# Substitutions in a nanobody against a bacterial PIN domain protein

The target is a PIN domain-containing protein from bacteria.

Target sequence: MVNKFVDTNIFIEVFVRFGNKSDRCKALLKEAKNLQTSSFVFSEIEWVLRSAYELDKRVVVKCLKTVISSNIEIDNKMILVKAIEFYESHTVDWTDCLNIFLIKDDNVREIYSYDKGLSKFNWVKRLEP

Starting nanobody, numbered sequentially along its chain: QVQLVESGGGLVQAGGSLRLSCAASGFTDNVWRMEWYRQAPGKEREGLAMIFLSGHGTRYADSVKGRFTISRDNAKNTVYLQMNSLKPEDTAVYYCNVLGIGPDFTLYEYWGQGTQVTVSA

Backbone model:
Amino acid sequence: MVNKFVDTNIFIEVFVRFGNKSDRCKALLKEAKNLQTSSFVFSEIEWVLRSAYELDKRVVVKCLKTVISSNIEIDNKMILVKAIEFYESHTVDWTDCLNIFLIKDDNVREIYSYDKGLSKFNWVKRLEP
Amino acid sequence: QVQLVESGGGLVQAGGSLRLSCAASGFTDNVWRMEWYRQAPGKEREGLAMIFLSGHGTRYADSVKGRFTISRDNAKNTVYLQMNSLKPEDTAVYYCNVLGIGPDFTLYEYWGQGTQVTVSA
């Protein structure tokens, strides 16, 4: 394989840490070619920043936008772009944004959930068993 | 051109307090956060605190957590470091830093010239 995978903690070192390890991670992300990451890493970044570092949504959005705007290869990139934009402009949970945009791409419009907050996604019909 | 001017350093007795200021000018849209660092003679530069500019959030190094507080005046592009319960070990040159992160993780770093803090026993 030509690509190398970038795990969540590399991004966390860049976004919220000090010191030599953080500087090496910054250099890696700036200089290296043939990097990839995954949509799951986006969800982990959001969770770590919000839950462990107690940073607000505006900081999280800026971090996710920085990753998506890079030359790092990312699965479901177009879906992630749309999910980030919706997350930025609405009071919704990140994992809901990601899931709802993933199922939209698969033409799934009905979701079983007890979460009434899904009403923010106007193309989806929420069903309770 | 971004310029950073630290002020508020000086001589203070152990247990005392001091407030540092960092005024930024020439600010660009890619600025991400402002930070305080210090460097004592013969030691590596140590990151102390950071404050995010586009939202709310602060982070502290364990060595200063609970004693130092970073804050900002959004209207003046000025960041402060309130230092309480100062110890002789806090003696160093204190620097403010502006970090921007742009496309492809391009880094924009701007450093002040520093202000001396001396804590006497």
């Amino acid at each position: 394989m030509v690509n190398k995978f970038v795990d969540t903690n590399i991004f966390i070192e860049v976004f919220v840490r000090f010191g030599n390890k953080s500087d090496r991670c910054k250099a890696l992300l700036k200089e290296a070619k043939n990097l990839q990451t995954s949509s799951f890493v986006f969800s982990e970044i959001e969770w770590v920043l919000r839950s462990a570092y107690e940073l607000d949504k505006r900081v999280v959005v800026k971090c996710l936008k920085t990753v998506i705007s890079s030359n790092i290869e990312i699965d479901n990139k177009m879906i992630l772009v749309k999910a980030i934009e919706f997350y930025e402009s609405h009071t919704v949970d990140w994992t809901d944004c990601l899931n709802i945009f993933l199922i939209k791409d698969d033409n799934v419009r009905e979701i079983y959930s007890y979460d009434k907050g899904l009403s923010k996604f106007n193309w989806v019909k929420r069903l309770e068993p | 051109q971004v310029q950073l001017v630290e002020s508020g350093g000086g001589l203070v007795q152990a247990g005392g307090s001091l407030r540092l200021s960092c005024a930024a000018s020439g600010f660009t849209d890619n600025v991400w956060r402002m930070e305080w660092y210090r460097q004592a003679p013969g030691k590596e530069r140590e990151g102390l605190a950071m404050i995010f500019l586009s939202g709310h959030g602060t982070r502290y190094a364990d060595s200063v957590k609970g004693r130092f507080t970073i804050s900002r005046d959004n209207a003046k592009n000025t960041v402060y470091l309130q230092m309480n319960s100062l110890k002789p070990e806090d003696t160093a040159v204190y620097y403010c830093n502006v970090l921007g992160i742009g496309p492809d993780f391009t880094l924009y770093e701007y450093w002040g010239q520093g202000t001396q803090v001396t804590v006497s026993a």

All structures and changes in binding described here come from prediction, not from measurement.

## 1. G47Y and G55I

With G47Y in the framework and G55I in CDR2, the variant ranks far worse than the starting sequence. The glycines make only glancing contact, G47 with target F18 and G55 with target D56. The variant cannot be placed reliably on the target, so its contacts are unknown. Glycine fits tight spaces and unusual backbone angles, and either bulky replacement could disturb such a spot.

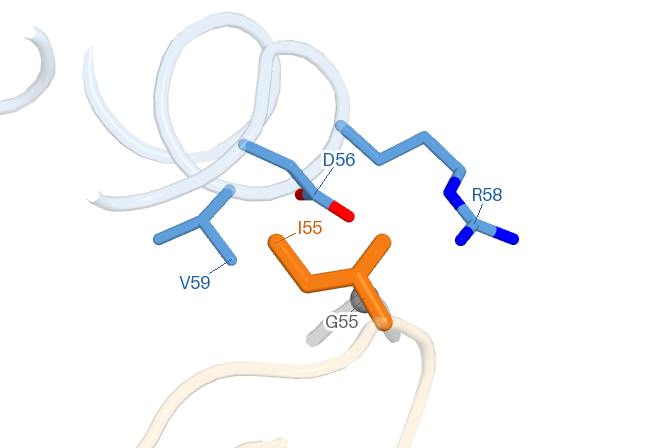
G55I near target D56, R58 and V59, with the variant laid onto the earlier pose and the old side chain in gray, the new one in orange and target residues in blue. Dashes in these pictures mark polar contacts in a single prediction; a bond that most other predictions lack is treated as absent in the text.

## 2. G47S and E109H

Pairing G47S with E109H in CDR3 makes the modelled interaction weaker. S47 rests against target F18, which glycine only brushes. E109 lies at the fringe of target K26, whereas H109 holds no consistent contact. Losing a negative charge near that lysine may cost more than the serine adds, but the two effects cannot be separated.

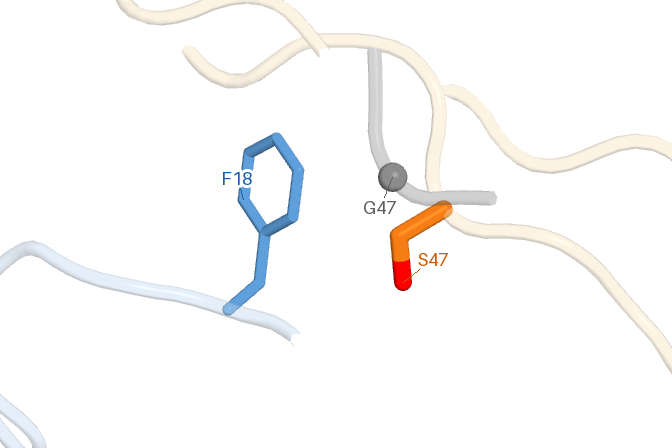
G47S beside target F18.

## 3. M50W and G55K

The CDR2 substitutions M50W and G55K rank far worse. In the parent sequence, M50 lies against target V16, R17 and F18, while G55 just reaches target D56. No trustworthy binding arrangement emerges for the variant. A rigid tryptophan may not fit where a flexible methionine does, although replacing the glycine could explain the result equally well.

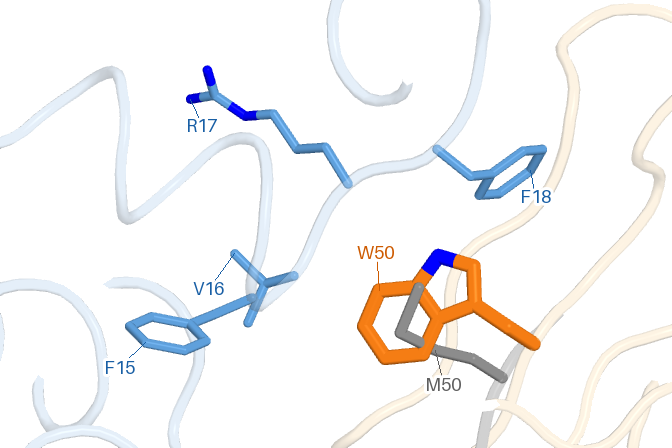
M50W with target F15, V16, R17 and F18.

## 4. G55R and L99Y

G55R, combined with L99Y in CDR3, gives a much weaker modelled interaction. L99 only skims target K26 in the parent sequence, and again the variant's position on the target is too uncertain to interpret. An arginine at 55 could in principle pair with target D56, but target R58 is also nearby. Isoleucine, lysine and arginine at 55 all accompany the same collapse, which suggests a need for glycine, though none is tested alone.

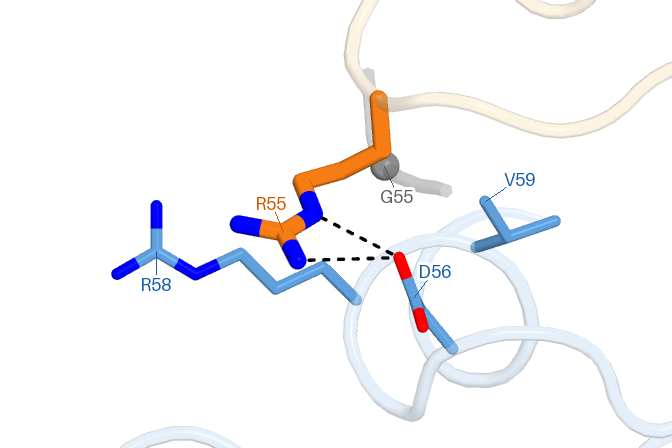
G55R near target D56, R58 and V59.

## 5. L107Y

The CDR3 substitution L107Y ranks better, and this variant becomes the parent sequence. Leucine contacts only target K26. Tyrosine spreads across target V14, K26 and K30 and forms a hydrogen bond to the K26 backbone. Binder D104 also adds a hydrogen bond to target N71.

Tyrosine plausibly suits this patch because its ring can lie against valine and the hydrocarbon stems of the lysines, while its hydroxyl can satisfy a polar partner.

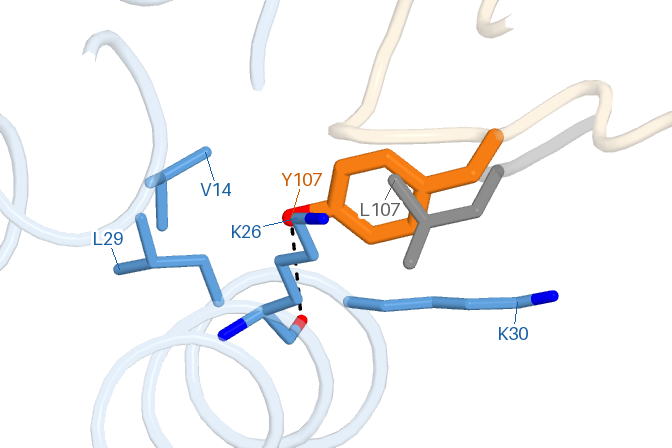
L107Y among target V14, K26, L29 and K30.

## 6. F105L and Y107I

Making F105L and Y107I together in CDR3 weakens the modelled interaction sharply. F105 nestles among target F11, F15, L29, T66, V67 and S70. L105 keeps T66 and S70 and reaches target I72, but leaves the rest of that largely hydrophobic pocket. I107 retains contact with target K26 alone, without the hydrogen bond.

The loop's backbone contacts shift too: binder P103 gains a hydrogen bond with target S70, and binder D104 loses its bond to the backbone of target N71. Reduced packing at both aromatic positions probably contributes to the drop.

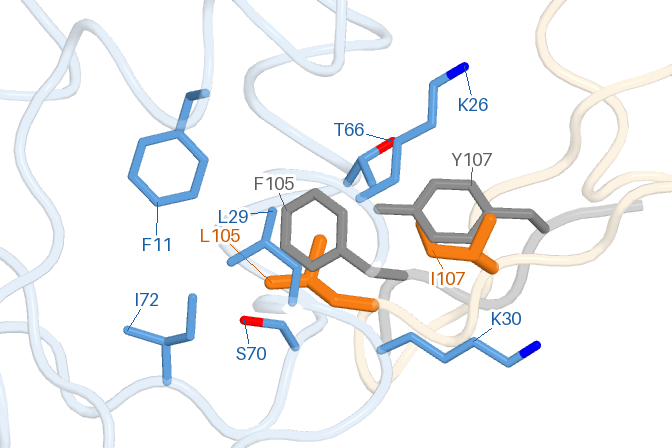
F105L and Y107I with target F11, K26, L29, K30, T66, S70 and I72.

## 7. I101K and F105Y

A variant carrying I101K and F105Y, both in CDR3, ranks far worse. In the parent sequence, I101 lightly touches target V14, F15, K62 and T66, and F105 occupies its pocket. The variant has no dependable placement. K101 would bring a positive charge near target K62, and Y105 would push a hydroxyl into mostly nonpolar surroundings, so either could be responsible.

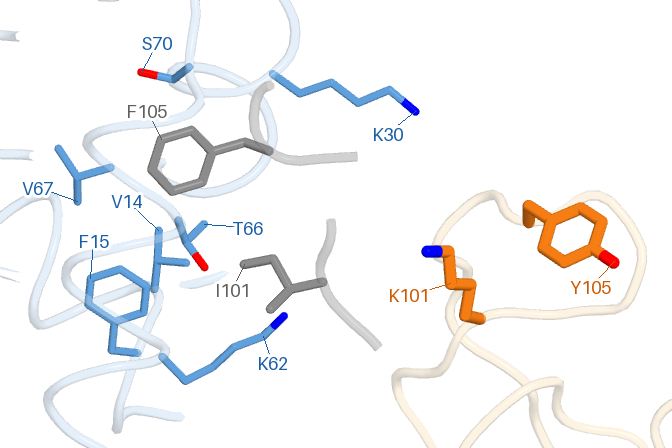
F105Y and I101K, laid onto the earlier pose, with target V14, F15, K30, K62, T66, V67 and S70.

## 8. F105G and Y107L

F105G with Y107L leaves the ranking about the same, and the parent sequence stays. G105 gives up the pocket and makes a backbone hydrogen bond with target N71. L107 lies against target K26, L29 and K30, and its backbone bonds to that of L29.

The wider interface rearranges. Binder E35 forms a salt bridge with target K26, binder Y37 hydrogen-bonds to the same lysine, and binder W32 trades target C63 for T66. Binder M50 loses target R17, and binder D104 loses the backbone of target N71. The new contacts may offset the missing rings, so F105 is not indispensable in every predicted arrangement.

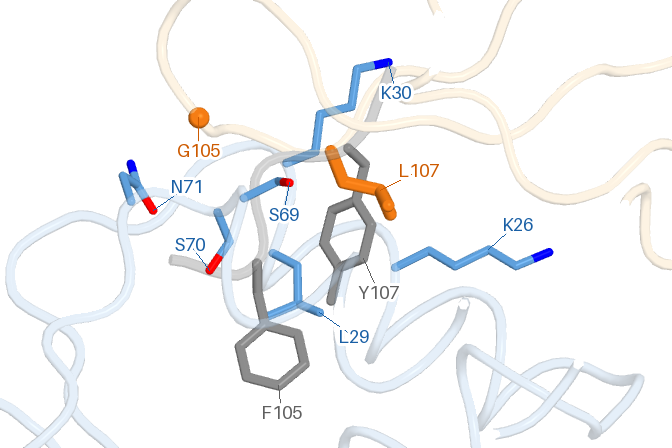
F105G and Y107L, with the old binder laid onto the new pose, near target K26, L29, K30, S69, S70 and N71.

## 9. S54E and D104G

With S54E in CDR2 and D104G in CDR3, the modelled interaction gets stronger, and both are carried forward. S54 hardly reaches target R58 and K62, whereas the longer, negatively charged E54 forms salt bridges with both. G104 gives up the aspartate's hydrogen bonds to target N71 and bonds through its backbone to target S69. Binder R59 also comes close to the similarly charged target R17.

Charge pairing at 54 is an appealing explanation, but added flexibility at 104 could also help.

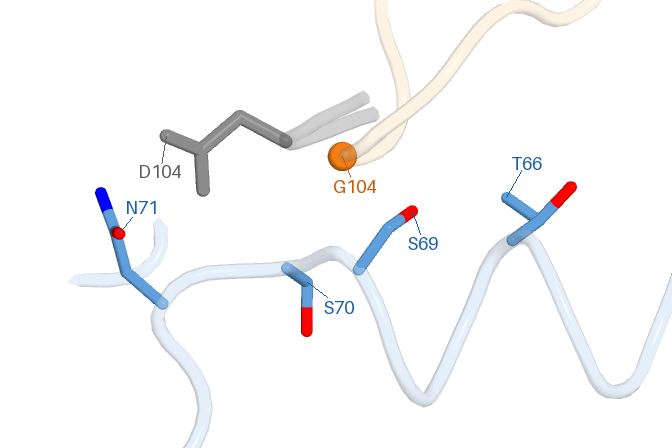
D104G near target T66, S69, S70 and N71.

## 10. G102L

On its own, G102L in CDR3 ranks worse. Like the glycine, leucine only grazes target T66, so the added bulk gains no packing. Elsewhere, binder E54 loses its salt bridge with target R58. The local contacts do not explain the result, though the loop may prefer glycine's backbone freedom.

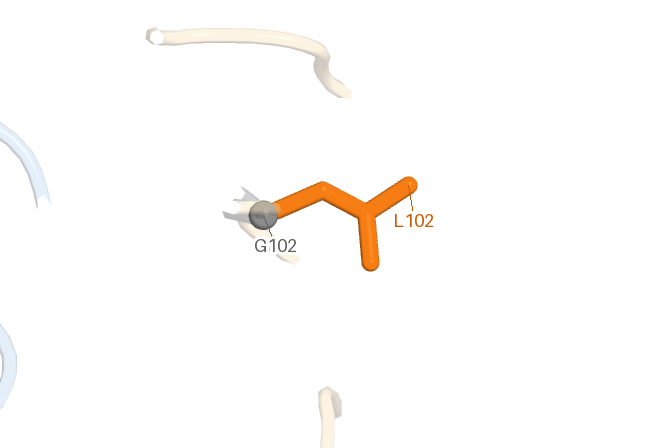
G102L, with no target residue close enough to be drawn.

## 11. G104A and Y107Q

The modelled interaction gets weaker with G104A and Y107Q. A104 preserves the backbone hydrogen bond to target S69. Q107 still touches target K26 and bonds to its backbone, but loses target V14 and K30. Although the alanine may contribute, this suggests that the hydrogen bond alone cannot stand in for tyrosine's broad ring.

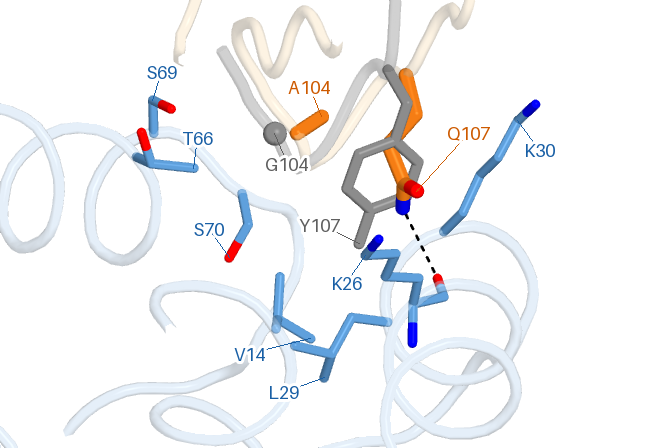
Y107Q and G104A with target V14, K26, L29, K30, T66, S69 and S70.

## 12. Y107L

Restoring leucine through Y107L ranks worse. The side chain touches only target K26, giving up V14, K30 and the hydrogen bond. Binder I101 gains contact with target T66 and a backbone hydrogen bond to target K62. Meanwhile, binder R33 loses its bond to the backbone of target R17, binder F52 leaves target V16, and binder E54 loses its salt bridge with target R58. This single substitution confirms the predicted preference for tyrosine over leucine in a second background.

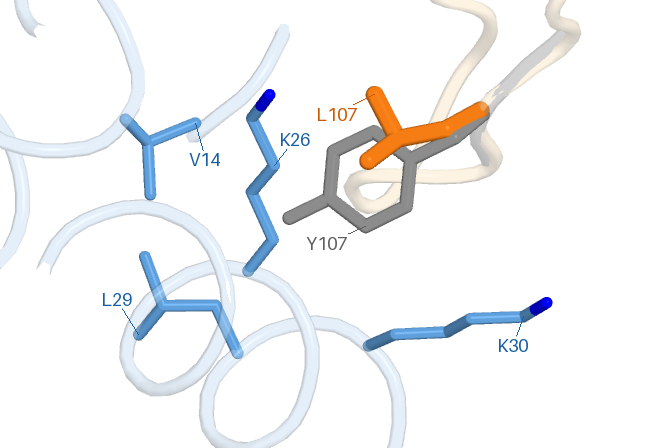
Y107L among target V14, K26, L29 and K30.

## 13. A49Y and Y107E

Combining framework A49Y with Y107E yields a weaker modelled interaction. Y49, like alanine, scarcely meets target F18. E107 lies against target K26 and forms a salt bridge with it, but loses V14, K30 and the backbone hydrogen bond.

Binder E54 and F105 add packing with target R58 and K30, respectively, and the backbone of binder I101 bonds to target T66. Binder R33 and G104 lose their hydrogen bonds to target R17 and S69. A salt bridge may be a poor exchange for the ring's coverage, though the bulk at 49 could also be costly.

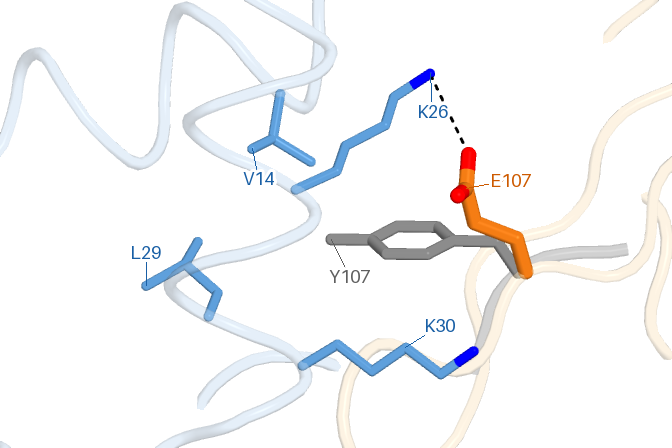
Y107E among target V14, K26, L29 and K30.

## 14. L99S

L99S makes no appreciable difference to the ranking and is not kept. Leucine's marginal contact with target K26 disappears with serine. Binder I101 settles against target T66, while binder R33 loses its bond to the backbone of target R17. Leucine at 99 appears to contribute little.

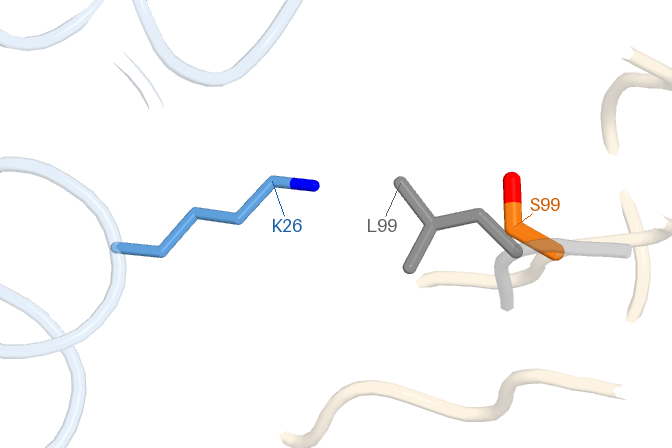
L99S near target K26.

## 15. L99F and G104L

Together, L99F and G104L rank better, and both are kept. F99 lies firmly against target K26, and L104 exchanges the backbone hydrogen bond to target S69 for packing against target S70. Binder F105 adds contact with target K30. Binder E54 now rests against target R58 without the salt bridge, and binder R33 loses its bonds to the backbones of target V14 and R17.

Extra nonpolar contact may outweigh the lost polar bonds, but neither substitution can be credited alone.

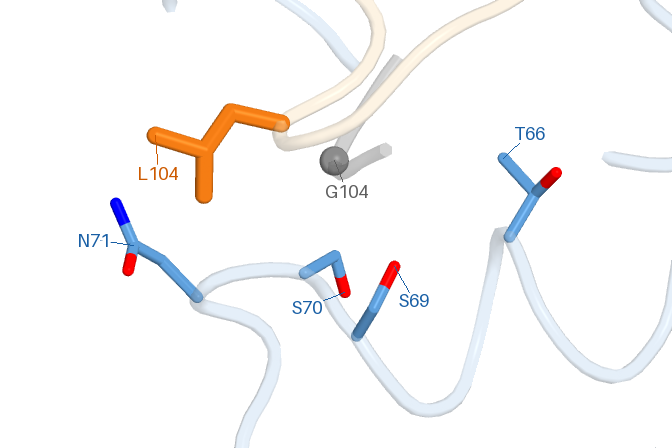
G104L near target T66, S69, S70 and N71.

## What this target wants from a binder

The best design carries S54E, L99F, D104L and L107Y relative to the start. It ranks far better than the starting nanobody, and its interface is predicted with confidence.

Final sequence: QVQLVESGGGLVQAGGSLRLSCAASGFTDNVWRMEWYRQAPGKEREGLAMIFLEGHGTRYADSVKGRFTISRDNAKNTVYLQMNSLKPEDTAVYYCNVFGIGPLFTYYEYWGQGTQVTVSA

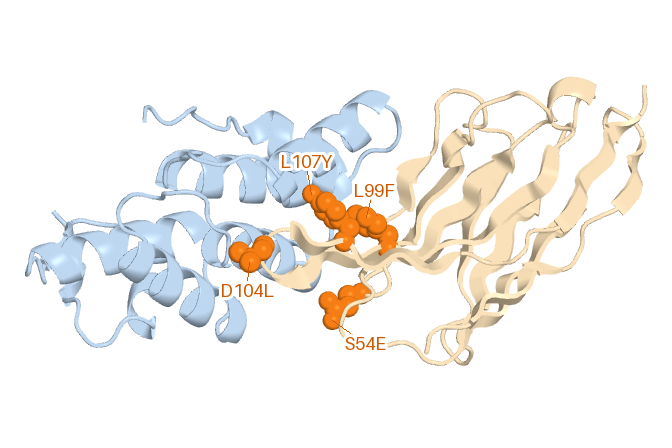
The final complex, with the target in pale blue, the binder in pale orange and the side chains that differ from the start as orange spheres.

The predictions favor an aromatic CDR3. The clearest evidence is for Y107, which covers target V14, K26 and K30 and bonds to the K26 backbone. F105 fills the pocket around target F11, F15, L29 and V67, and its removal is tolerated only alongside a rearranged interface. Jointly tested substitutions support nonpolar F99 against target K26, L104 against target S70, and acidic E54 beside target R58 and K62.

Other nonpolar binder residues complete the modelled interface, though their individual importance is untested. W32 and I101 meet target F15, M50 and F52 meet target V16, and Y37 meets target F18.

The predictions argue against replacing Y107 with a smaller side chain or adding bulk at G102. Less certainly, they disfavor large residues in place of G55, tryptophan at 50, lysine at 101, and leucine or tyrosine at 105. Overall, they favor broad, well-fitted packing over an isolated hydrogen bond or charge pair.